Engineer: The target is a DUF4102 domain-containing protein from Alphaproteobacteria: MNRQFEIVGKSGARYRYTALEEDRFLPPAGANFVIARLTKEGPTVVYAGETDNLANQTWRKTLEKARETYRDAAVLTRLNVTRAVREAERVDLVAQHQPPLNG

The starting antibody Fv is: VH: QVQLVQSGAEVKKPGASVKVSCKAFGYTFTDSIIHWVRQAPGQGLEWVGWIAPNSGDTRYAQKFQGRVTMTRDTSISTAYMELSRLRSDDTAVYYCARQDVEEPSGLDSWGQGTMVTVSS VL: DIQMTQSPSSVSASVGDRVTIACQASQYISIFVNWYQQRPGKAPQLLIYAASILQSGVPSRFSGSGSGTDFTLTINSLQPEDFATYYCQQFYDFPNTFGGGTKLEIK

Folding the sequences together gives this model.
Amino acid sequence: MNRQFEIVGKSGARYRYTALEEDRFLPPAGANFVIARLTKEGPTVVYAGETDNLANQTWRKTLEKARETYRDAAVLTRLNVTRAVREAERVDLVAQHQPPLNG
Amino acid sequence: QVQLVQSGAEVKKPGASVKVSCKAFGYTFTDSIIHWVRQAPGQGLEWVGWIAPNSGDTRYAQKFQGRVTMTRDTSISTAYMELSRLRSDDTAVYYCARQDVEEPSGLDSWGQGTMVTVSS
Amino acid sequence: DIQMTQSPSSVSASVGDRVTIACQASQYISIFVNWYQQRPGKAPQLLIYAASILQSGVPSRFSGSGSGTDFTLTINSLQPEDFATYYCQQFYDFPNTFGGGTKLEIK
Repeated sequence: MNRQFEIVGKSGARYRYTALEEDRFLPPAGANFVIARLTKEGPTVVYAGETDNLANQTWRKTLEKARETYRDAAVLTRLNVTRAVREAERVDLVAQHQPPLNG
Repeated sequence: QVQLVQSGAEVKKPGASVKVSCKAFGYTFTDSIIHWVRQAPGQGLEWVGWIAPNSGDTRYAQKFQGRVTMTRDTSISTAYMELSRLRSDDTAVYYCARQDVEEPSGLDSWGQGTMVTVSS
Repeated sequence: DIQMTQSPSSVSASVGDRVTIACQASQYISIFVNWYQQRPGKAPQLLIYAASILQSGVPSRFSGSGSGTDFTLTINSLQPEDFATYYCQQFYDFPNTFGGGTKLEIK
């Protein structure tokens, strides 16, 4: 049950993200991630980030913070091994969605 | 291999319109954004606008707003740029160029260019 | 609109030289800069995107760096085929403006 969502950047790039499932193995690999509300119209992005090691679960504190306001917030991930590309993608999503928790 | 093939050179009088085509080969046309960039003789590159073939969404530089229309026909993998009310300073080579949508990338494939000459 | 100021407007160099071309944005654009090479009579070709990522098939003597407003393209050990005009482009906001170009000429 790996739901996938398309999230569009300011550049017009269309990034495919996968909702993080409870029993899913988290590889020790680079990834972009978003914290989003999953609505019938699609995800509403509240945070966009990146990590060089998804297994470290660095998104967890941000998810907890998001859930103080958005109880239904979820994590979506997209593997991406190149730091420069992860940074470019993160900036692209922040510029488009202006997520309230980015800083 | 990605290839963009443009329509041939055009000579127009001031006040006329021109429509340039750009046919895409070697990739899924709707998995891209098509940009239009022009270059006047001996001058630099000027961004005109872009179209997303999947949705038909467009963005135009302010300078061309109201005179340019970008369209596409996904059944034949072709993008179009139409420029109206032509002036002599619209004389330029017009390029189409592809942006891959799977990552933030530059314009990684360019058409051969279409010379548009506006003269009385 | 974001202005992209390239310098120098032209440079003369010899085969084997190292050349650096600068591009400055009028506002913060993070790493969203592309670099293109244009040989006479040809369409531009992408060299570098996202400030520093080398496009597939581009020789490793090309490199890019910078973030924020100041960016550079460096060509190590110039080859005869490198004599061309080079353009930066910001890819951060619309319109996706180009720099004025730098013509690299043989000395």

Analyst: All structures and shifts in binding discussed here come from computation, not measurement.

Engineer: Numbering each chain sequentially, the first trial is VL S30G in CDR-L1, where serine grazes target Val91. What happens?

Analyst: Predicted affinity decreases sharply, and no reliable pose emerges. So faint a contact hardly explains that; glycine may make the loop too flexible.

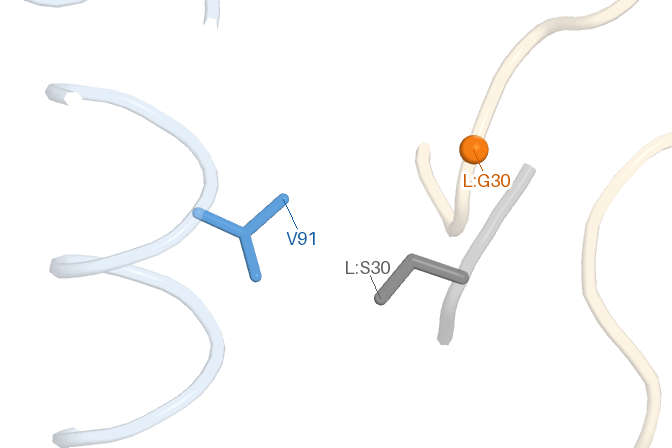
VL S30G beside target Val91, with the old side chain gray, the new one orange and the target blue. Only one of the repeated predictions is pictured each time, with dashes for its possible hydrogen bonds; the text goes by what most predictions agree on, which may be fewer bonds.

Engineer: VH Ile33 in CDR-H1 rests against target Gly12. What does I33S do?

Analyst: Predicted binding is reduced, and the binder's placement becomes uncertain. Serine is probably too small to cover the backbone that the target's glycine leaves exposed.

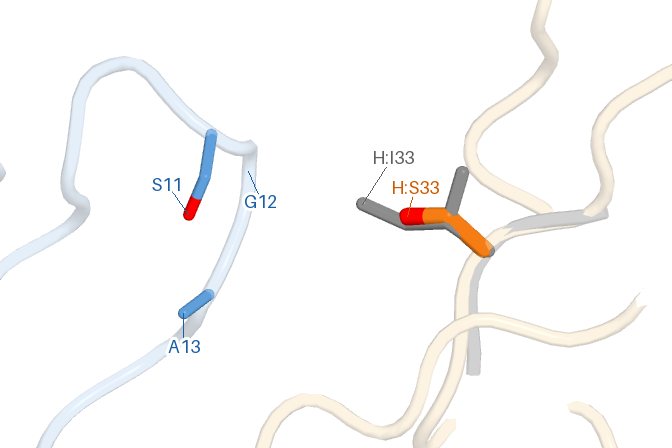
VH I33S laid onto the earlier pose, with target Ser11, Gly12 and Ala13.

Engineer: What about VH D100Y in CDR-H3? The aspartate has no consistent contact with the target.

Analyst: Predicted affinity increases, making this the running best. Tyrosine has no consistent contact either, so the contacts don't explain the gain. Losing the charge or altering the loop's shape might contribute.

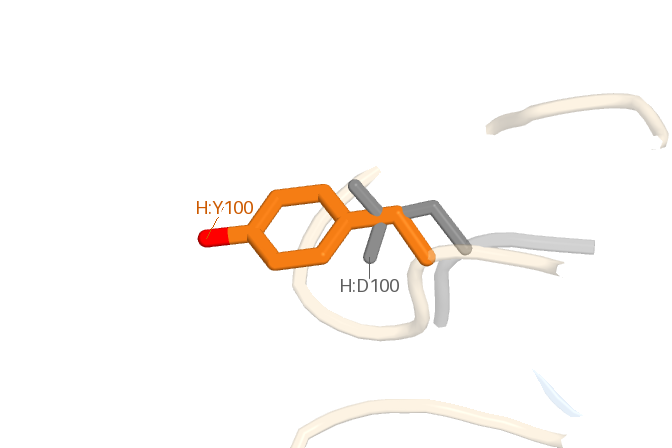
VH D100Y, with no target residue close enough to draw.

Engineer: On that background, VL F91L replaces a CDR-L3 ring that just brushes target Ser11. How does it fare?

Analyst: The modelled interface deteriorates badly, leaving no dependable pose. The ring may support the neighbouring loops in a way that smaller side chains cannot.

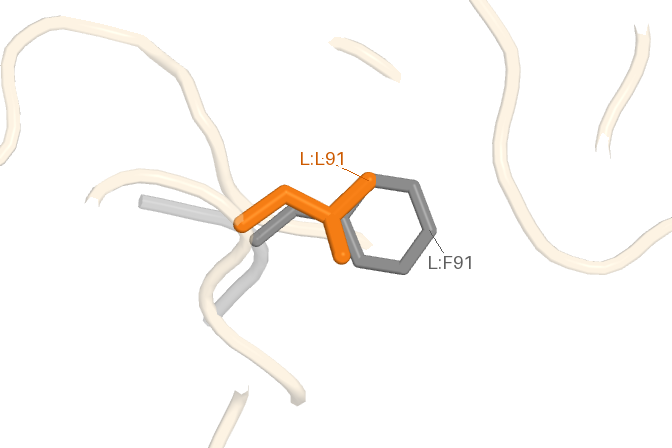
VL F91L, with no target residue near enough to show.

Engineer: VH Ala52 in CDR-H2 has no regular partner on the target. What comes of A52Y?

Analyst: Predicted binding is essentially unchanged, so alanine stays. Tyrosine lies against target Arg14, but VH Thr30 and Asn54 lose their hydrogen bonds to that arginine, and VH Pro104 loses contact with target Val85. The gain and losses seem to cancel.

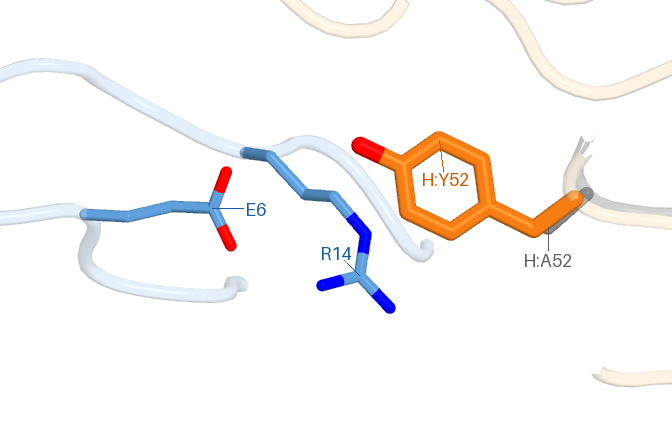
VH A52Y with target Glu6 and Arg14.

Engineer: Back at VH Ile33, which covers target Gly12, what does I33Y give?

Analyst: The modelled interface improves, and the change joins the running best. Tyrosine still covers target Gly12 and adds hydrogen bonds to its backbone and to target Arg14. A flat ring with a polar tip appears to suit this spot, outweighing lost packing between VH Pro104 and target Val85.

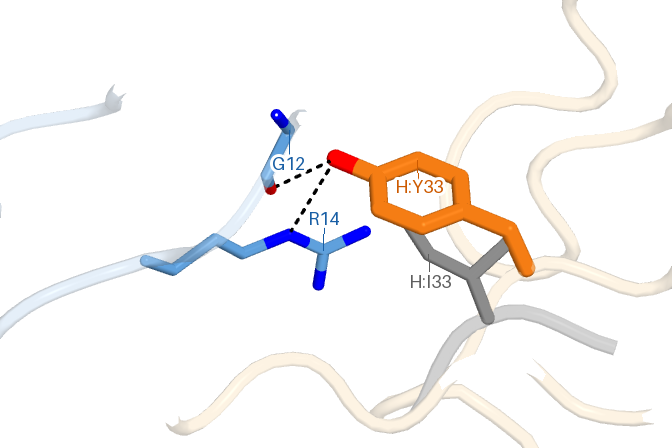
VH I33Y with target Gly12 and Arg14.

Engineer: VH Val101 in CDR-H3 leans on target Arg14, and their backbones share a hydrogen bond. How about V101W?

Analyst: It is expected to reduce affinity greatly. Tryptophan keeps both interactions, but VH Thr30 and Asn54 no longer hydrogen-bond to target Arg14. The bulky indole probably disturbs the arrangement around that arginine.

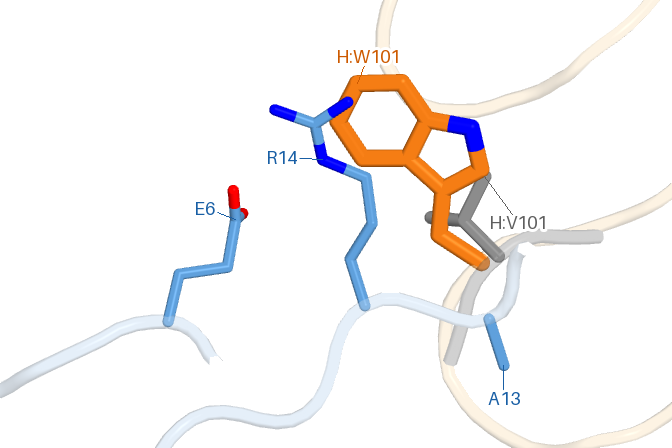
VH V101W with target Glu6, Ala13 and Arg14.

Engineer: VL Tyr92 in CDR-L3 lies against target Lys10 and hydrogen-bonds to it through its own backbone. What follows from Y92E?

Analyst: Predicted affinity decreases steeply, with no trustworthy pose. Glutamate could in principle pair with lysine, but that apparently cannot replace a ring lying along the lysine's hydrocarbon stem.

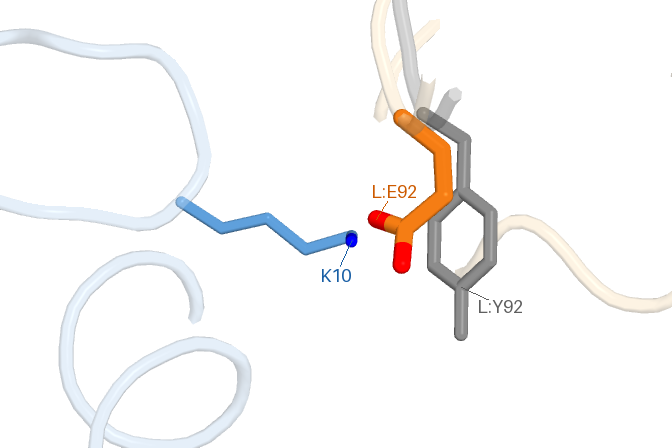
VL Y92E laid onto the earlier pose, with target Lys10.

Engineer: VH Tyr33 now covers target Gly12 and hydrogen-bonds to both it and Arg14. What does Y33W do?

Analyst: Predicted binding is much reduced. Tryptophan still covers the glycine, but both hydrogen bonds disappear, as does the one from VH Asn54 to target Arg14. This suggests that tyrosine's advantage depends on its hydroxyl and its fit, beyond simply being aromatic.

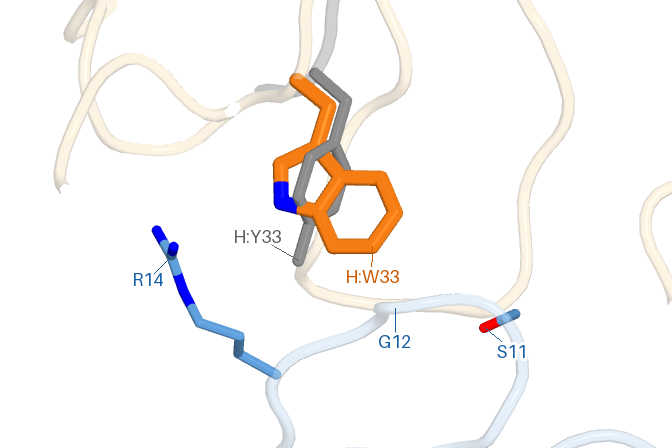
VH Y33W with target Ser11, Gly12 and Arg14.

Engineer: VL Ile31 in CDR-L1 sits against Ala88 and Val91 on the target's helix. What is the effect of I31F?

Analyst: The modelled interface deteriorates markedly. The pose shifts, and phenylalanine retains target Val91 but loses Ala88. The longer, rigid ring probably cannot sit as close to the helix as isoleucine does.

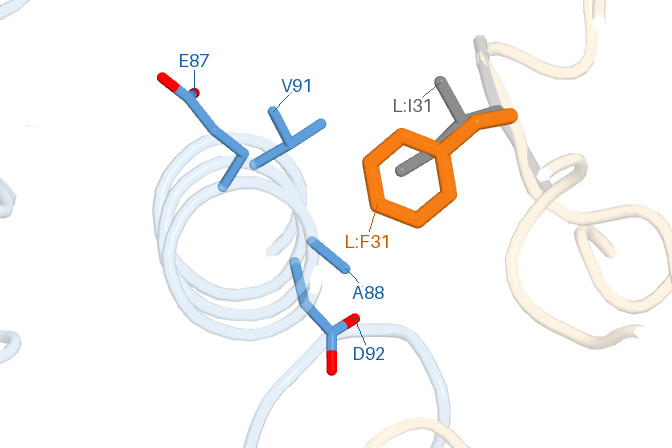
VL I31F with target Glu87, Ala88, Val91 and Asp92.

Engineer: Its neighbour, VL Phe32, nestles among target Lys10, Asp92 and Ala95. And F32H?

Analyst: A large decrease in affinity is predicted. The binder adopts a different pose, with histidine against target Ala29 and hydrogen-bonded to the backbone of target Asp52. The smaller, more polar ring may fail to hold the original site, and new contacts elsewhere need not mean a better design.

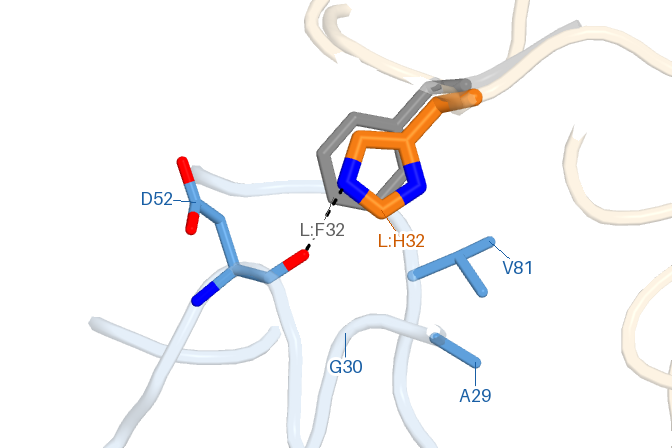
VL F32H, with the old binder laid onto the new pose, near target Ala29, Gly30, Asp52 and Val81.

Engineer: Returning to VL Tyr92, with its packing and backbone hydrogen bond to target Lys10, how does Y92S fare?

Analyst: Predicted binding is strongly reduced. Serine only skims the lysine, and VH Asn54 loses its hydrogen bond to target Arg14. Since neutral serine and charged glutamate both do poorly, the missing ring is the likely common cause.

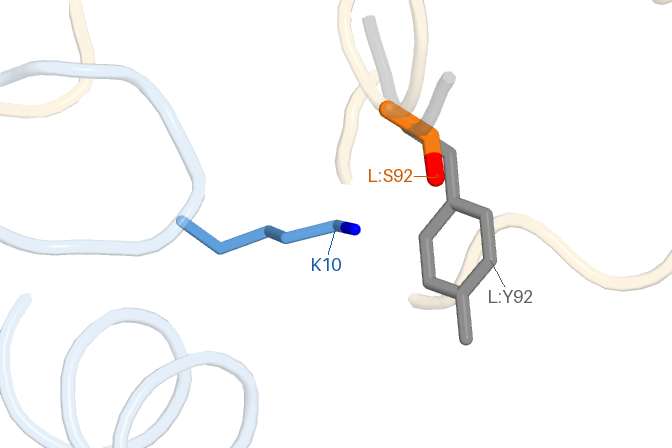
VL Y92S with target Lys10.

Engineer: VL Ile53 in CDR-L2 covers Ala84 and Val85 of the target's helix. What happens with I53T?

Analyst: Predicted affinity decreases substantially. Threonine scarcely reaches target Ala84 and loses Val85, although VH Pro104 gains contact with target Asp92. This nonpolar patch probably needs a larger, more hydrophobic partner than threonine.

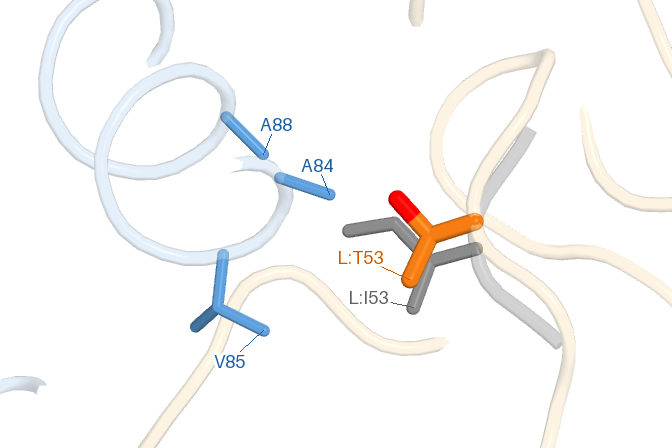
VL I53T with target Ala84, Val85 and Ala88.

Engineer: VH Ser32 in CDR-H1 makes glancing contact with target Arg14. What about S32V?

Analyst: That change is expected to reduce affinity. Valine makes no lasting contact with the target. The contacts explain little here, though a branched, nonpolar residue may suit the loop less well.

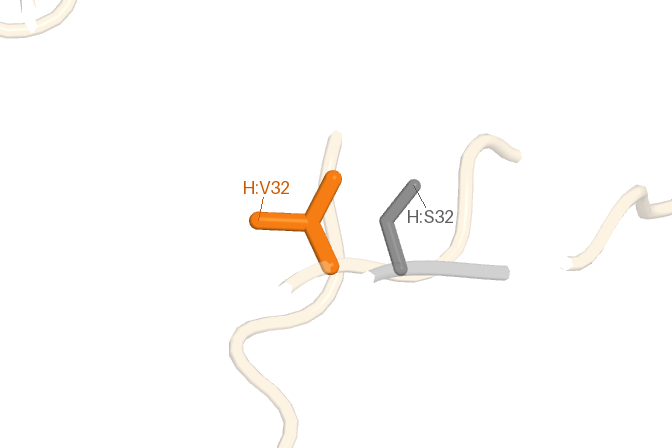
VH S32V, with no target residue within drawing range.

Engineer: VL Y92W again replaces the tyrosine lying against target Lys10. What is the result?

Analyst: Predicted binding is about the same, so the running best keeps tyrosine. Tryptophan preserves the packing and backbone hydrogen bond to target Lys10 and also reaches target Ala95. That supports the need for an aromatic face here, while the extra contact brings no evident benefit.

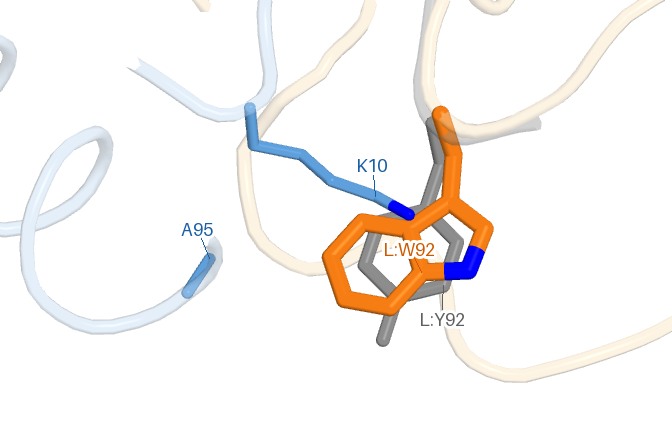
VL Y92W with target Lys10 and Ala95.

Engineer: VH E103M and P104I come together in CDR-H3. Glu103 lightly touches target Ala13, Tyr15, Val85 and Glu89, while Pro104 rests on target Tyr15, Ala88 and Glu89. How does the pair do?

Analyst: Predicted affinity increases greatly, and both changes enter the running best. Methionine keeps the light contacts and also brushes target Arg78. Isoleucine presses against target Ala88, Glu89 and Asp92, and its backbone hydrogen-bonds to Glu89. Elsewhere, VH Tyr33 gains packing against target Arg14, and VH Glu102 forms a salt bridge with target Arg16.

Replacing proline frees a backbone NH for hydrogen bonding, and removing glutamate may relieve repulsion from target Glu89. Neither change appears alone, so the credit cannot be divided.

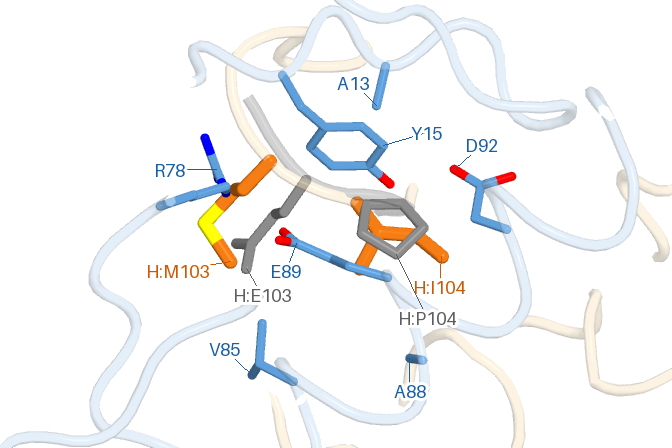
VH E103M and P104I with target Ala13, Tyr15, Arg78, Val85, Ala88, Glu89 and Asp92.

Engineer: In that design, VL Phe32 contacts target Lys10, Asp92 and Ala95, and VL Phe91 rests on target Ser11. What do F32Y and F91S do together?

Analyst: The modelled interface deteriorates severely. The binder docks differently: VL Tyr32 meets target Val81 and hydrogen-bonds to the backbones of target Gly30 and Asp52, while the VL Ser91 backbone bonds to target Thr82. Either change could be responsible, as earlier replacements of each phenylalanine also did poorly.

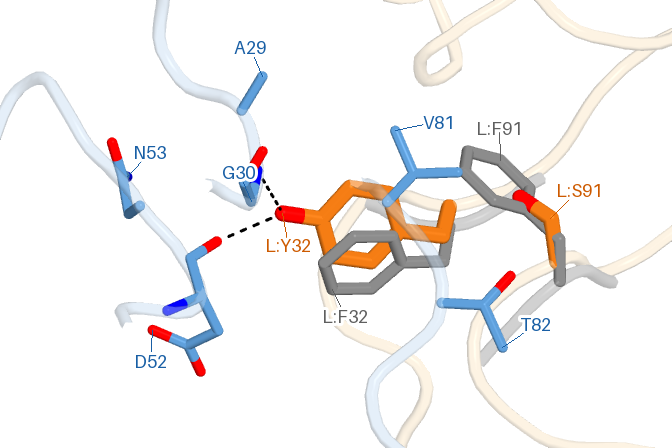
VL F32Y and F91S, with the old binder laid onto the new pose, near target Ala29, Gly30, Asp52, Asn53, Val81 and Thr82.

Engineer: What about VH Y33P with VL F32M? The tyrosine packs against and hydrogen-bonds to target Gly12 and Arg14, and the phenylalanine touches target Lys10, Asp92 and Ala95.

Analyst: Predicted binding is reduced, so neither is kept. Proline has no stable contact, and methionine holds target Lys10 and Asp92 but not Ala95. VH Thr30 and Asn54 lose their hydrogen bonds to target Arg14, and VH Glu102 loses its salt bridge. New packing of VH Val101 on target Ala13 and VH Met103 on target Val85 apparently cannot compensate. The lost polar bonds are a plausible cause, but each change's share is unknown.

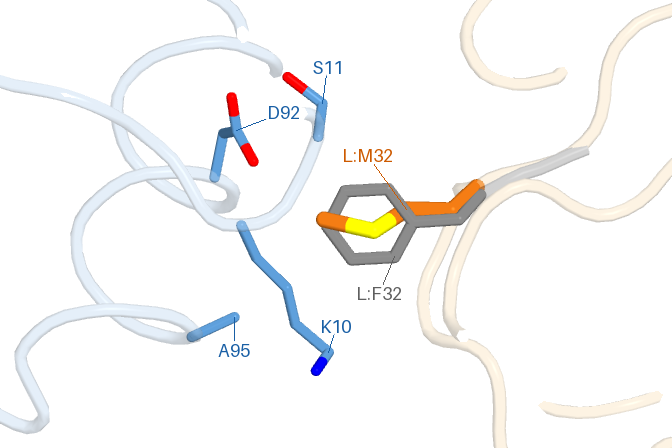
VL F32M with target Lys10, Ser11, Asp92 and Ala95.

Engineer: Which design is best overall?

Analyst: The one carrying VH I33Y, D100Y, E103M and P104I, with VL unaltered. Its predicted binding is greatly improved over the start, and its interface is modelled with confidence.

Its sequence is: VH: QVQLVQSGAEVKKPGASVKVSCKAFGYTFTDSYIHWVRQAPGQGLEWVGWIAPNSGDTRYAQKFQGRVTMTRDTSISTAYMELSRLRSDDTAVYYCARQYVEMISGLDSWGQGTMVTVSS VL: DIQMTQSPSSVSASVGDRVTIACQASQYISIFVNWYQQRPGKAPQLLIYAASILQSGVPSRFSGSGSGTDFTLTINSLQPEDFATYYCQQFYDFPNTFGGGTKLEIK

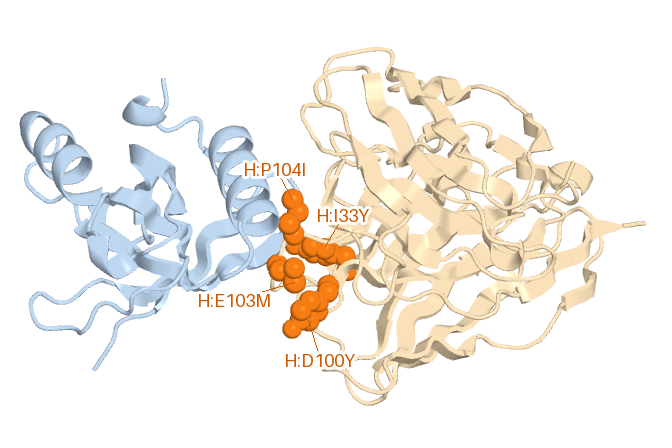
The whole final complex, with the target pale blue, the binder pale orange and side chains that differ from the start as orange spheres.

Engineer: What does this target want from a binder?

Analyst: The predictions favor holding its strand and helix together. Along the strand, they favor tyrosine at VH 33, bonding to target Gly12 and Arg14, and compact valine at VH 101. VH Thr30 and Asn54 complete the network around that arginine, while VH Gln99 engages target Ser11 and VH Glu102 engages target Arg16 and Arg78.

Against the helix, they favor aliphatic side chains: isoleucine at VL 31 and 53, and VH Met103 and Ile104 as a pair. Around target Lys10 and Ser11, they favor phenylalanine at VL 32 and 91 and tyrosine or tryptophan at VL 92, with VL Asp93 supplying a salt bridge to the lysine. VH Tyr100 is also favored, without a clear contact to explain it.

They disfavor extra bulk at VL 31, tryptophan at VH 33 or 101, and smaller or more polar replacements for the packing residues. They also favor keeping the serines at VL 30 and VH 32, however lightly these touch the target.